A tryptophan set in a β-strand, among other aromatic side chains and near a partly hydrophobic helix, marks the binding site considered here. The target is a lipocalin-like domain-containing protein from Winogradskyella, and the binder is a 119-residue nanobody.

Target sequence: MRTSIYTLLLLLLFTSCKNENVENSKSVNESKPSEQSTETPLEGNWEMIGFYNYKDNKVIDSFRTNEGYRQVKMFNKNKVMWSKLVPTDSIEWFGYGSYTATDSTLTEQMQYGSSVMNQIIAEQKEFNYKLVVTKNTFSQIRTDDEGNAVYSENYRRIN

Starting nanobody: EVQLQESGGGLVQAGGSLRLSCAASGRTDITFPIGWFRQAPGKEREFVAEILRINGGTYYADSVKGRFTISRDNAKNTVYLQMNSLKPEDTAVYYCAAKLILAILYQYWGQGTQVTVSS

Backbone model:
Amino acid sequence: MRTSIYTLLLLLLFTSCKNENVENSKSVNESKPSEQSTETPLEGNWEMIGFYNYKDNKVIDSFRTNEGYRQVKMFNKNKVMWSKLVPTDSIEWFGYGSYTATDSTLTEQMQYGSSVMNQIIAEQKEFNYKLVVTKNTFSQIRTDDEGNAVYSENYRRIN
Amino acid sequence: EVQLQESGGGLVQAGGSLRLSCAASGRTDITFPIGWFRQAPGKEREFVAEILRINGGTYYADSVKGRFTISRDNAKNTVYLQMNSLKPEDTAVYYCAAKLILAILYQYWGQGTQVTVSS
């Protein structure tokens, strides 16, 4: 049985930012210019530090792999690539494609990758996630059709 | 939503065989591998075998290689685990599980079926 890991900090990030009396009095009516942002919060290199399964908005299982499992994701302005090292699996896992992101969403359009990834892309090339991002961490969250979290990949910035 | 229903468990003598079935229903188009896990009393759940939907690749735990065979029937959305040369060490609750495309952990689990191998 996998060991459950508490995500106190991540849960606080999801739920604790609501200060009704302070936030609502200041910035509601500002209309942002349509000038294209040249940076994204995801630009850079990231290493996975966790993977969580959810049920009823609670973490019910977490990534607790043996040593040697690694996944790195790299983003520039509009491209994403990733590679995965699974020490017990001979399957190669890597992908390359384009992405867009908002403050709360990540959409990837995978273009090609390892052999198994190309077979996946032939059936589904667009991958949509909810995004929770800070300067040095992000989570990409797969949701069901009702918007409930199913799993998250959790990353820390390398540089 | 994906739902998984195991069947085929039971009591068998050492050296015997059983075939487990896992019927998948619901949004099975969004899952990638289907696998089998088992959990013996007092032990952690362990991987047994998996089969990829796309290329049919199969993978086995070392403890079952050569004795167990995973297969699928796409028309029935059913995955089978043929267990031959059973040993008392194979006694466990066997679970079918499904993983979303690109996920690392399995998200959908059946209720389990008991396999008991008597000596």

All structures and binding outcomes described here come from computation rather than experiment. Residues are numbered sequentially along each chain, not by an antibody scheme. Each mutant is made from, and compared with, the best design so far, called the template.

In the starting model, the binder's CDR3 supplies most of the interface, laying residues L100 to Q107 against a largely aromatic surface. In CDR2, R53 and I54 meet the target's helix and Y59 rests on target I91, while F32 of CDR1 touches target I120.

## Mutant 1: I30V

With I30V in place, the binder is predicted to match the template. I30, in CDR1, has no stable contact with the target, and the shorter valine only grazes target R142. Removing a carbon at this peripheral position appears to matter little, and isoleucine stays.

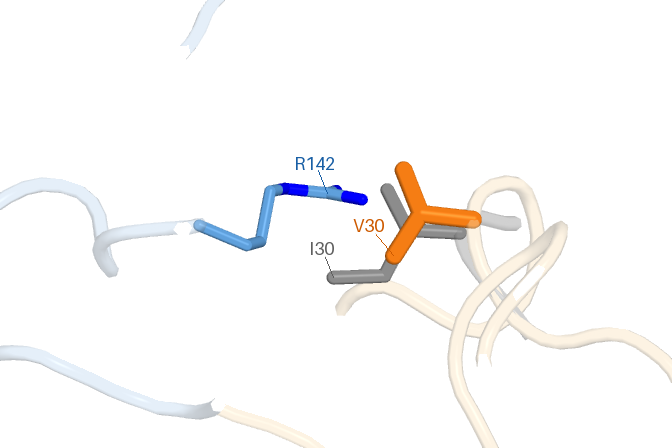
I30V beside target R142, with the old side chain in gray, the new one in orange and target residues in blue. In every panel, a dashed line is a polar contact in that particular model; a bond that most other predictions lack is treated as absent in the text.

## Mutant 2: L102K

The computed reading of L102K is that it probably makes no real difference. L102, in CDR3, lies against target W93, M117 and F127. Lysine keeps the latter two contacts and adds a salt bridge to target E108 and a hydrogen bond to target Y129. These polar partners may just offset the cost of burying a charge. The substitution is not carried forward.

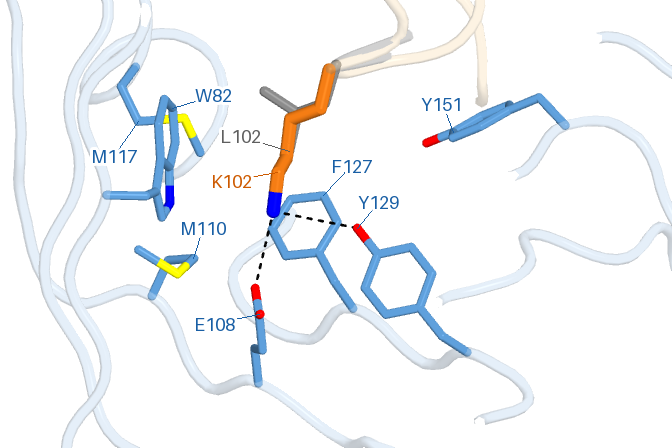
L102K among target E108, M117, F127 and Y129.

## Mutant 3: R53G

Applied to this binder, R53G is predicted to be neutral for binding. Glycine removes the salt bridge between this CDR2 position and target E123 and puts no contact in its place. The ion pair therefore seems to contribute little, as is common where water competes for both charges. The template keeps arginine.

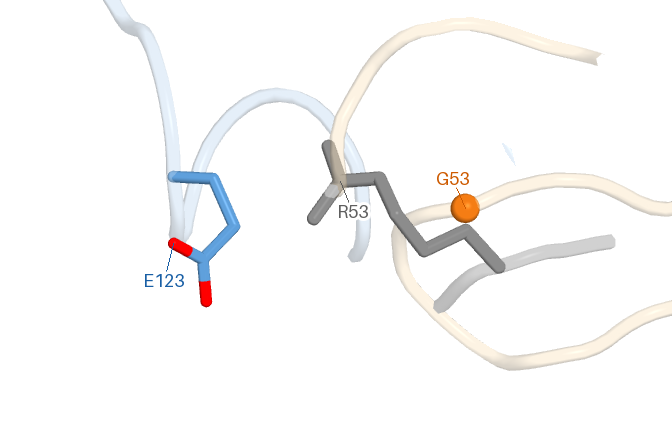
R53G opposite target E123.

## Mutant 4: F32P/L105F

Predicted affinity for the F32P/L105F mutant stays about the same. Proline gives up the CDR1 contact with target I120. In CDR3, L105 lies along target F51, N53, D61, S62 and F63, whereas phenylalanine meets only the aromatic F51, F63 and Y69. Binder I101 gains a backbone hydrogen bond to target R142, while binder A103 and I104 lose target F51 and F63, respectively. Neither substitution is kept.

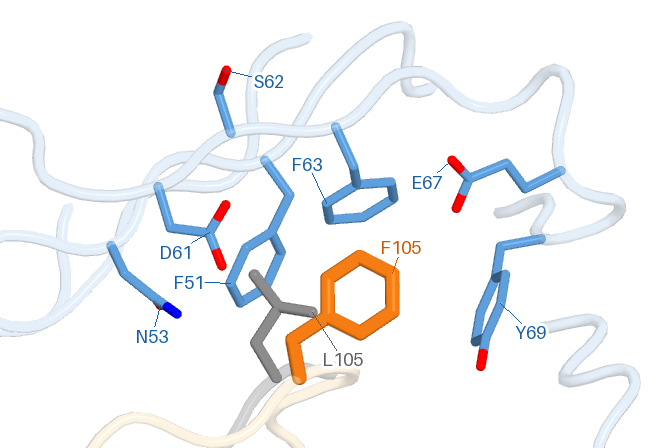
L105F, from the double mutant, with target F51, N53, F63 and Y69.

## Mutant 5: F32Y

With F32Y in place, the binder is expected to perform much like the template. Tyrosine adds only a hydroxyl to the ring, yet it loses target I120 and finds no lasting partner. That contact appears dispensable in this template, which remains unchanged.

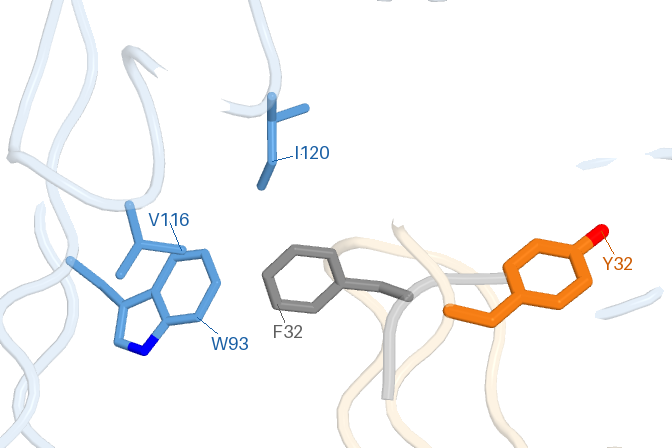
F32Y near target W93, V116 and I120.

## Mutant 6: L105F

For L105F alone, the prediction is probably no real change in affinity. The ring again joins target F51, F63 and Y69 while leaving N53, D61 and S62. The changes at binder I101, A103 and I104 recur, which ties them to L105F, and binder L52 now touches target I91. The larger side chain seems to redistribute the packing without improving it, and leucine is retained.

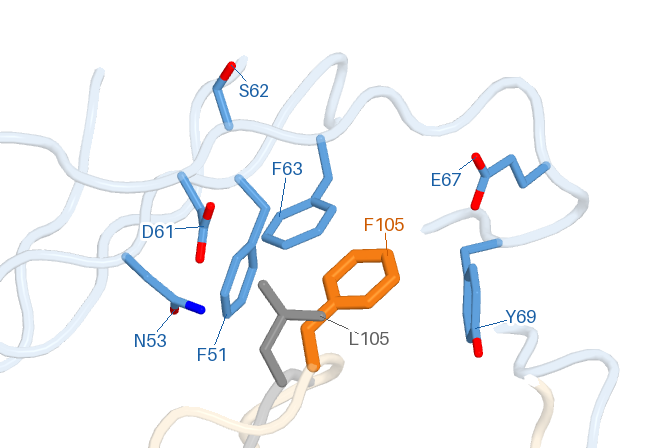
L105F with target F51, D61, S62, F63 and Y69.

## Mutant 7: R53T/L102E

In this binder, R53T/L102E is predicted to be detrimental to binding. Threonine loses the salt bridge to target E123. Glutamate leaves the hydrophobic patch of target W93, M117 and F127, forming instead a salt bridge with target R142 and a hydrogen bond and packing contact with target Y151. The pose shifts, and binder L100 loses target V150.

Because R53G is tolerated, L102E is the likelier cause, although it is not tested alone. Target E108, which pairs with a lysine at this position, could repel a glutamate. The pair is discarded.

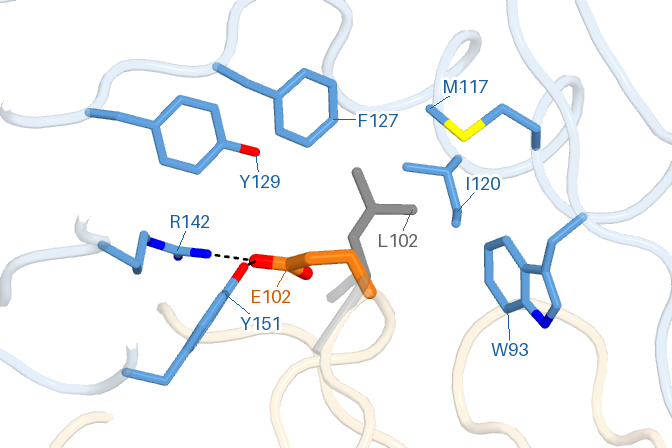
L102E with target W93, M117, F127, R142 and Y151.

## Mutant 8: F32V

Predicted affinity for the F32V mutant goes up. The small, β-branched valine loses phenylalanine's contact with target I120 and makes no stable contact of its own. Proline and tyrosine lose the same contact without a gain, so the contacts do not explain this result. The F32V mutant becomes the template.

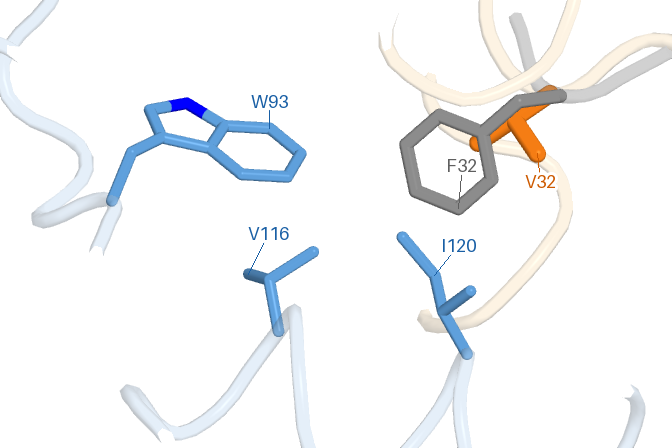
F32V near target W93, V116 and I120.

## Mutant 9: I104L

Carrying I104L, the binder is modelled as matching the template. I104, in CDR3, sits among target M48, F51, F63 and Y69. Its isomer leucine keeps the aromatic partners and loses M48, suggesting that this surface accepts either branching pattern in an aliphatic residue of this size. Isoleucine stays.

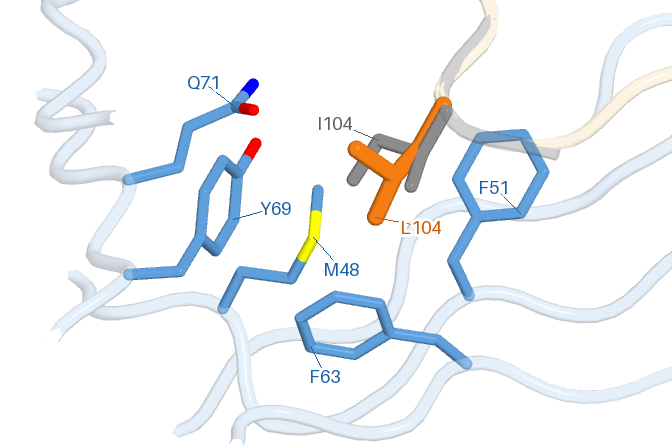
I104L among target M48, F51, F63 and Y69.

## Mutant 10: A103I

The computed reading of A103I is a probable large loss of affinity. In the template, this CDR3 alanine fits its methyl group against target F51 and Y151. With isoleucine, the binder cannot be placed reliably, so no new contacts can be assigned. A reasonable inference is that the two rings leave too little room for a branched side chain. The substitution is dropped.

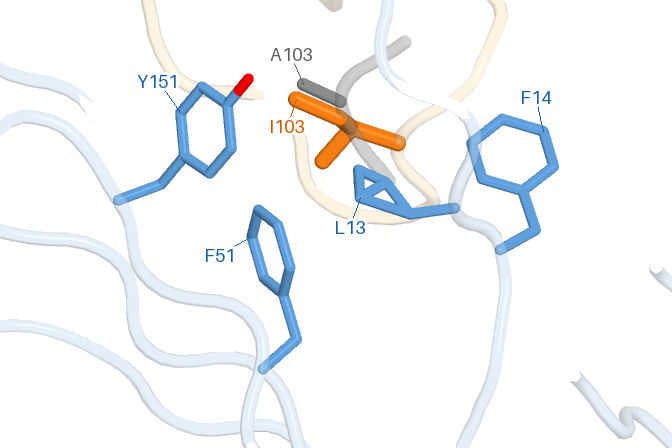
A103I with target F51 and Y151.

## Mutant 11: P33A/L102F

Applied together, P33A/L102F is predicted to benefit binding. CDR1 position 33 has no persistent target contact as either proline or alanine. In the current template, binder L102 touches target W82, W93, M117 and F127, and phenylalanine keeps all but W93, which binder V32 now reaches. Binder Y59 and L100 lose target I91 and V150, respectively.

A phenyl ring may fill this aromatic, methionine-lined patch more completely, and removing proline may let CDR1 settle differently. No mutant separates these effects, and both substitutions enter the template.

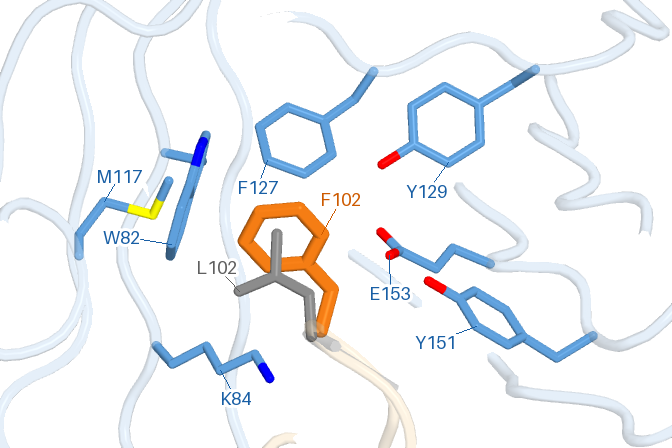
L102F among target W82, K84, M117 and F127.

## Mutant 12: I101T

Predicted affinity for the I101T mutant is essentially unchanged. Both residues at this CDR3 position touch target I120 and form a backbone hydrogen bond to target Y151. Threonine is also β-branched, and its methyl group may provide all the packing needed. The template retains isoleucine.

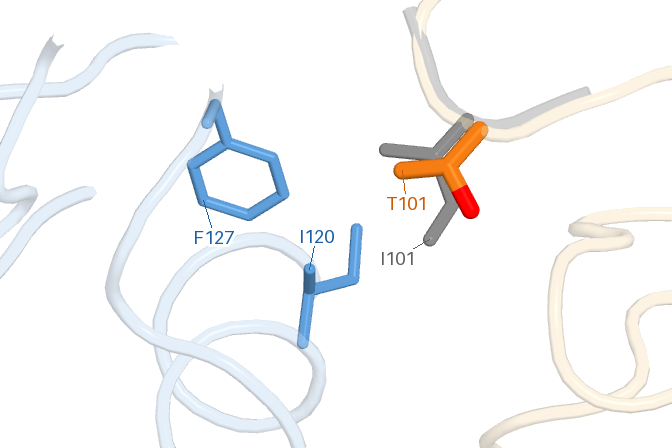
I101T beside target I120 and F127.

## Mutant 13: A103L/I104M

With A103L/I104M in place, the binder is predicted to fall far short of the template. Beforehand, binder A103 meets target F51 and Y151, and binder I104 meets target M48, F51 and F63. Afterwards, no trustworthy pose emerges. The resemblance to A103I points to crowding at position 103, though a contribution from methionine cannot be excluded. Neither substitution is kept.

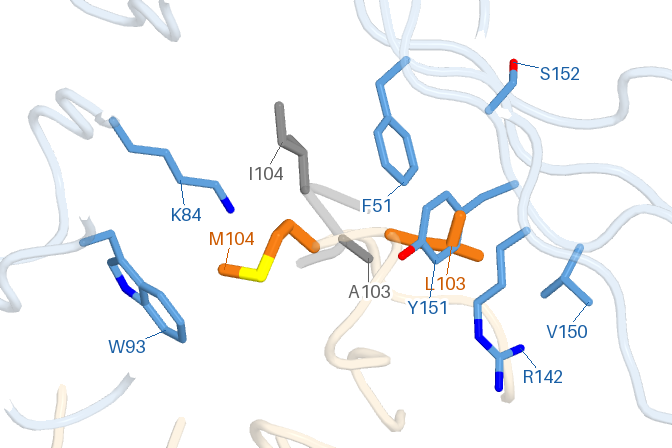
A103L/I104M laid onto the template's pose, with target F51, W93, R142 and Y151.

## Mutant 14: V32F

For V32F, the prediction is a probable gain in affinity. Valine touches only target W93, whereas phenylalanine spans W93 and the helix residues V116 and I120. Binder N55 also gains a hydrogen bond to target Q119, while binder L52 loses target I91.

This restores the starting residue, whose replacement is favored in mutant 8. The difference is the P33A/L102F background, which presumably positions the ring to cover more hydrophobic surface. F32 returns to the template.

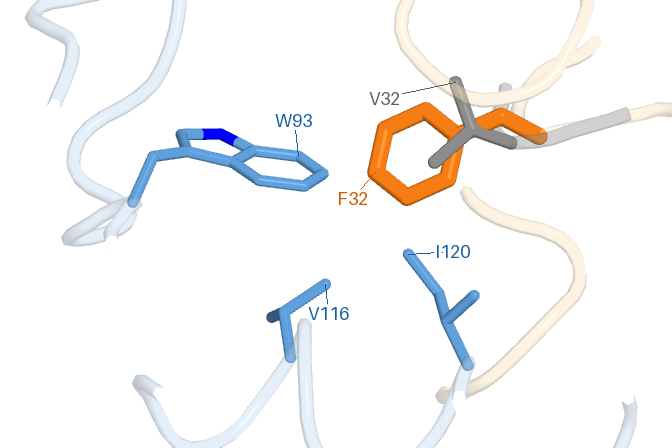
V32F with target W93, V116 and I120.

## Mutant 15: R27F

Applied to this binder, R27F is predicted to impair binding. R27, in CDR1, forms a salt bridge with D145 in a target loop. Phenylalanine cannot pair with the carboxylate and finds no other steady partner, and binder F32 also loses target I120. The loss may reflect both the missing charge and disturbed CDR1 packing. Arginine is retained.

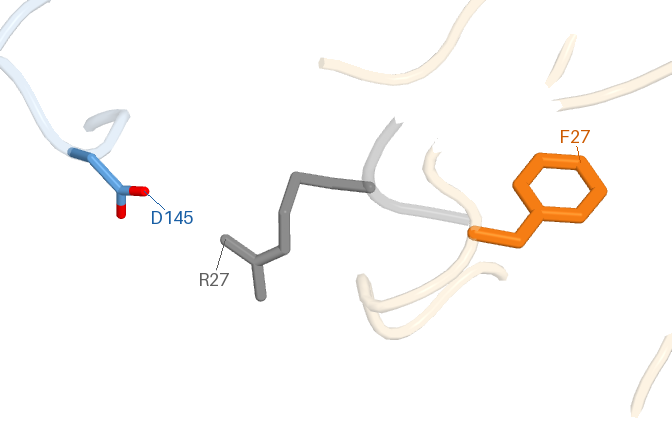
R27F opposite target D145.

## Mutant 16: Y106R/Y108W

Predicted affinity for the Y106R/Y108W mutant drops sharply. At the end of the template's CDR3, Y106 forms a backbone hydrogen bond to target N53, and Y108 only brushes target V150. The mutant yields no dependable pose, a result these modest contacts do not explain. One or both tyrosines may support the loop's conformation, and both are kept.

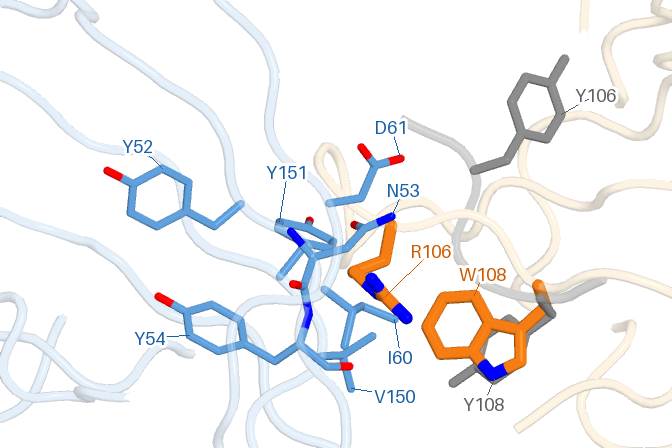
Y106R/Y108W laid onto the template's pose, with target N53, Y54, V150 and Y151.

## Mutant 17: N55H

With N55H in place, the binder is predicted to perform about as well as the template. In CDR2, asparagine's hydrogen bond to target Q119 gives way to glancing contacts between histidine and target V116 and Q119. Binder E1 gains a salt bridge to target R142. The hydrogen bond is apparently either minor or compensated, and asparagine stays.

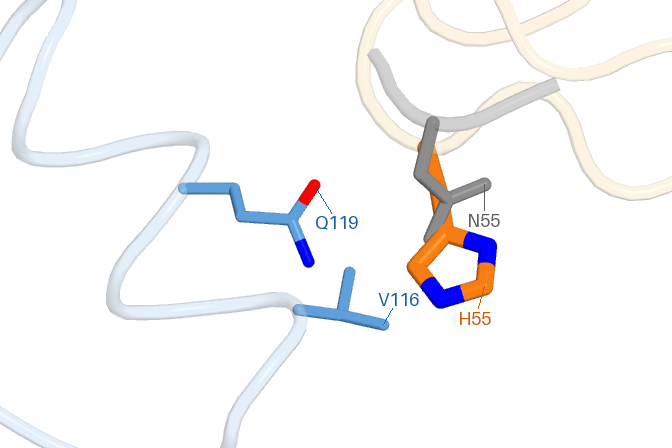
N55H beside target V116 and Q119.

## What the target asks of a binder

The best design is mutant 14, which differs from the starting nanobody only by P33A/L102F. It is predicted to bind far better than the start, and its interface is modelled with confidence.

Final sequence: EVQLQESGGGLVQAGGSLRLSCAASGRTDITFAIGWFRQAPGKEREFVAEILRINGGTYYADSVKGRFTISRDNAKNTVYLQMNSLKPEDTAVYYCAAKLIFAILYQYWGQGTQVTVSS

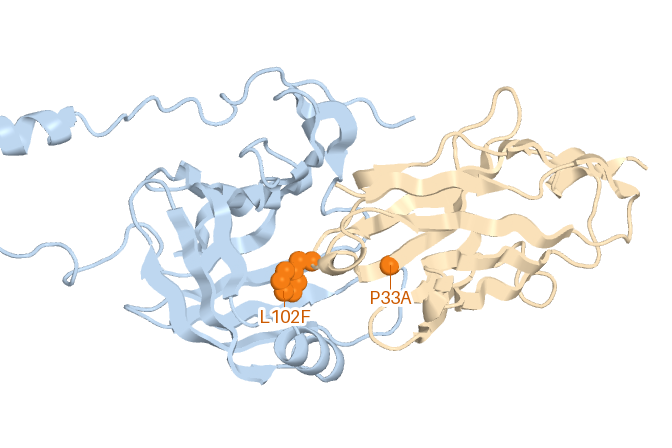
The final complex, with the target in pale blue, the binder in pale orange and the side chains changed by P33A/L102F as orange spheres.

The predictions favor a hydrophobic CDR3 whose side chains are sized to the target's aromatic surface. Binder position 102 suits a large nonpolar residue, best represented by phenylalanine accompanied by A33. In the final model F102 contacts target W82, W93, M117, I120 and F127, with a backbone hydrogen bond to target K84. Position 103 is best left as alanine against target F51 and Y151. Positions 104 and 105 cover target F51 and F63 and allow some variety: isoleucine or leucine at the first, leucine or phenylalanine at the second.

Around this core, the models favor binder R27 opposite target D145, the tyrosine pair at 106 and 108, and phenylalanine at 32 once P33A/L102F is present. Binder positions 30, 53, 55 and 101 tolerate the single substitutions tried. The predictions argue against bulk at 103, exchanging R27 for a hydrophobic ring, replacing the two tyrosines together and, probably, a negative charge at 102. They also favor revisiting a position after nearby residues change, since the preferred side chain at 32 depends on its neighbors.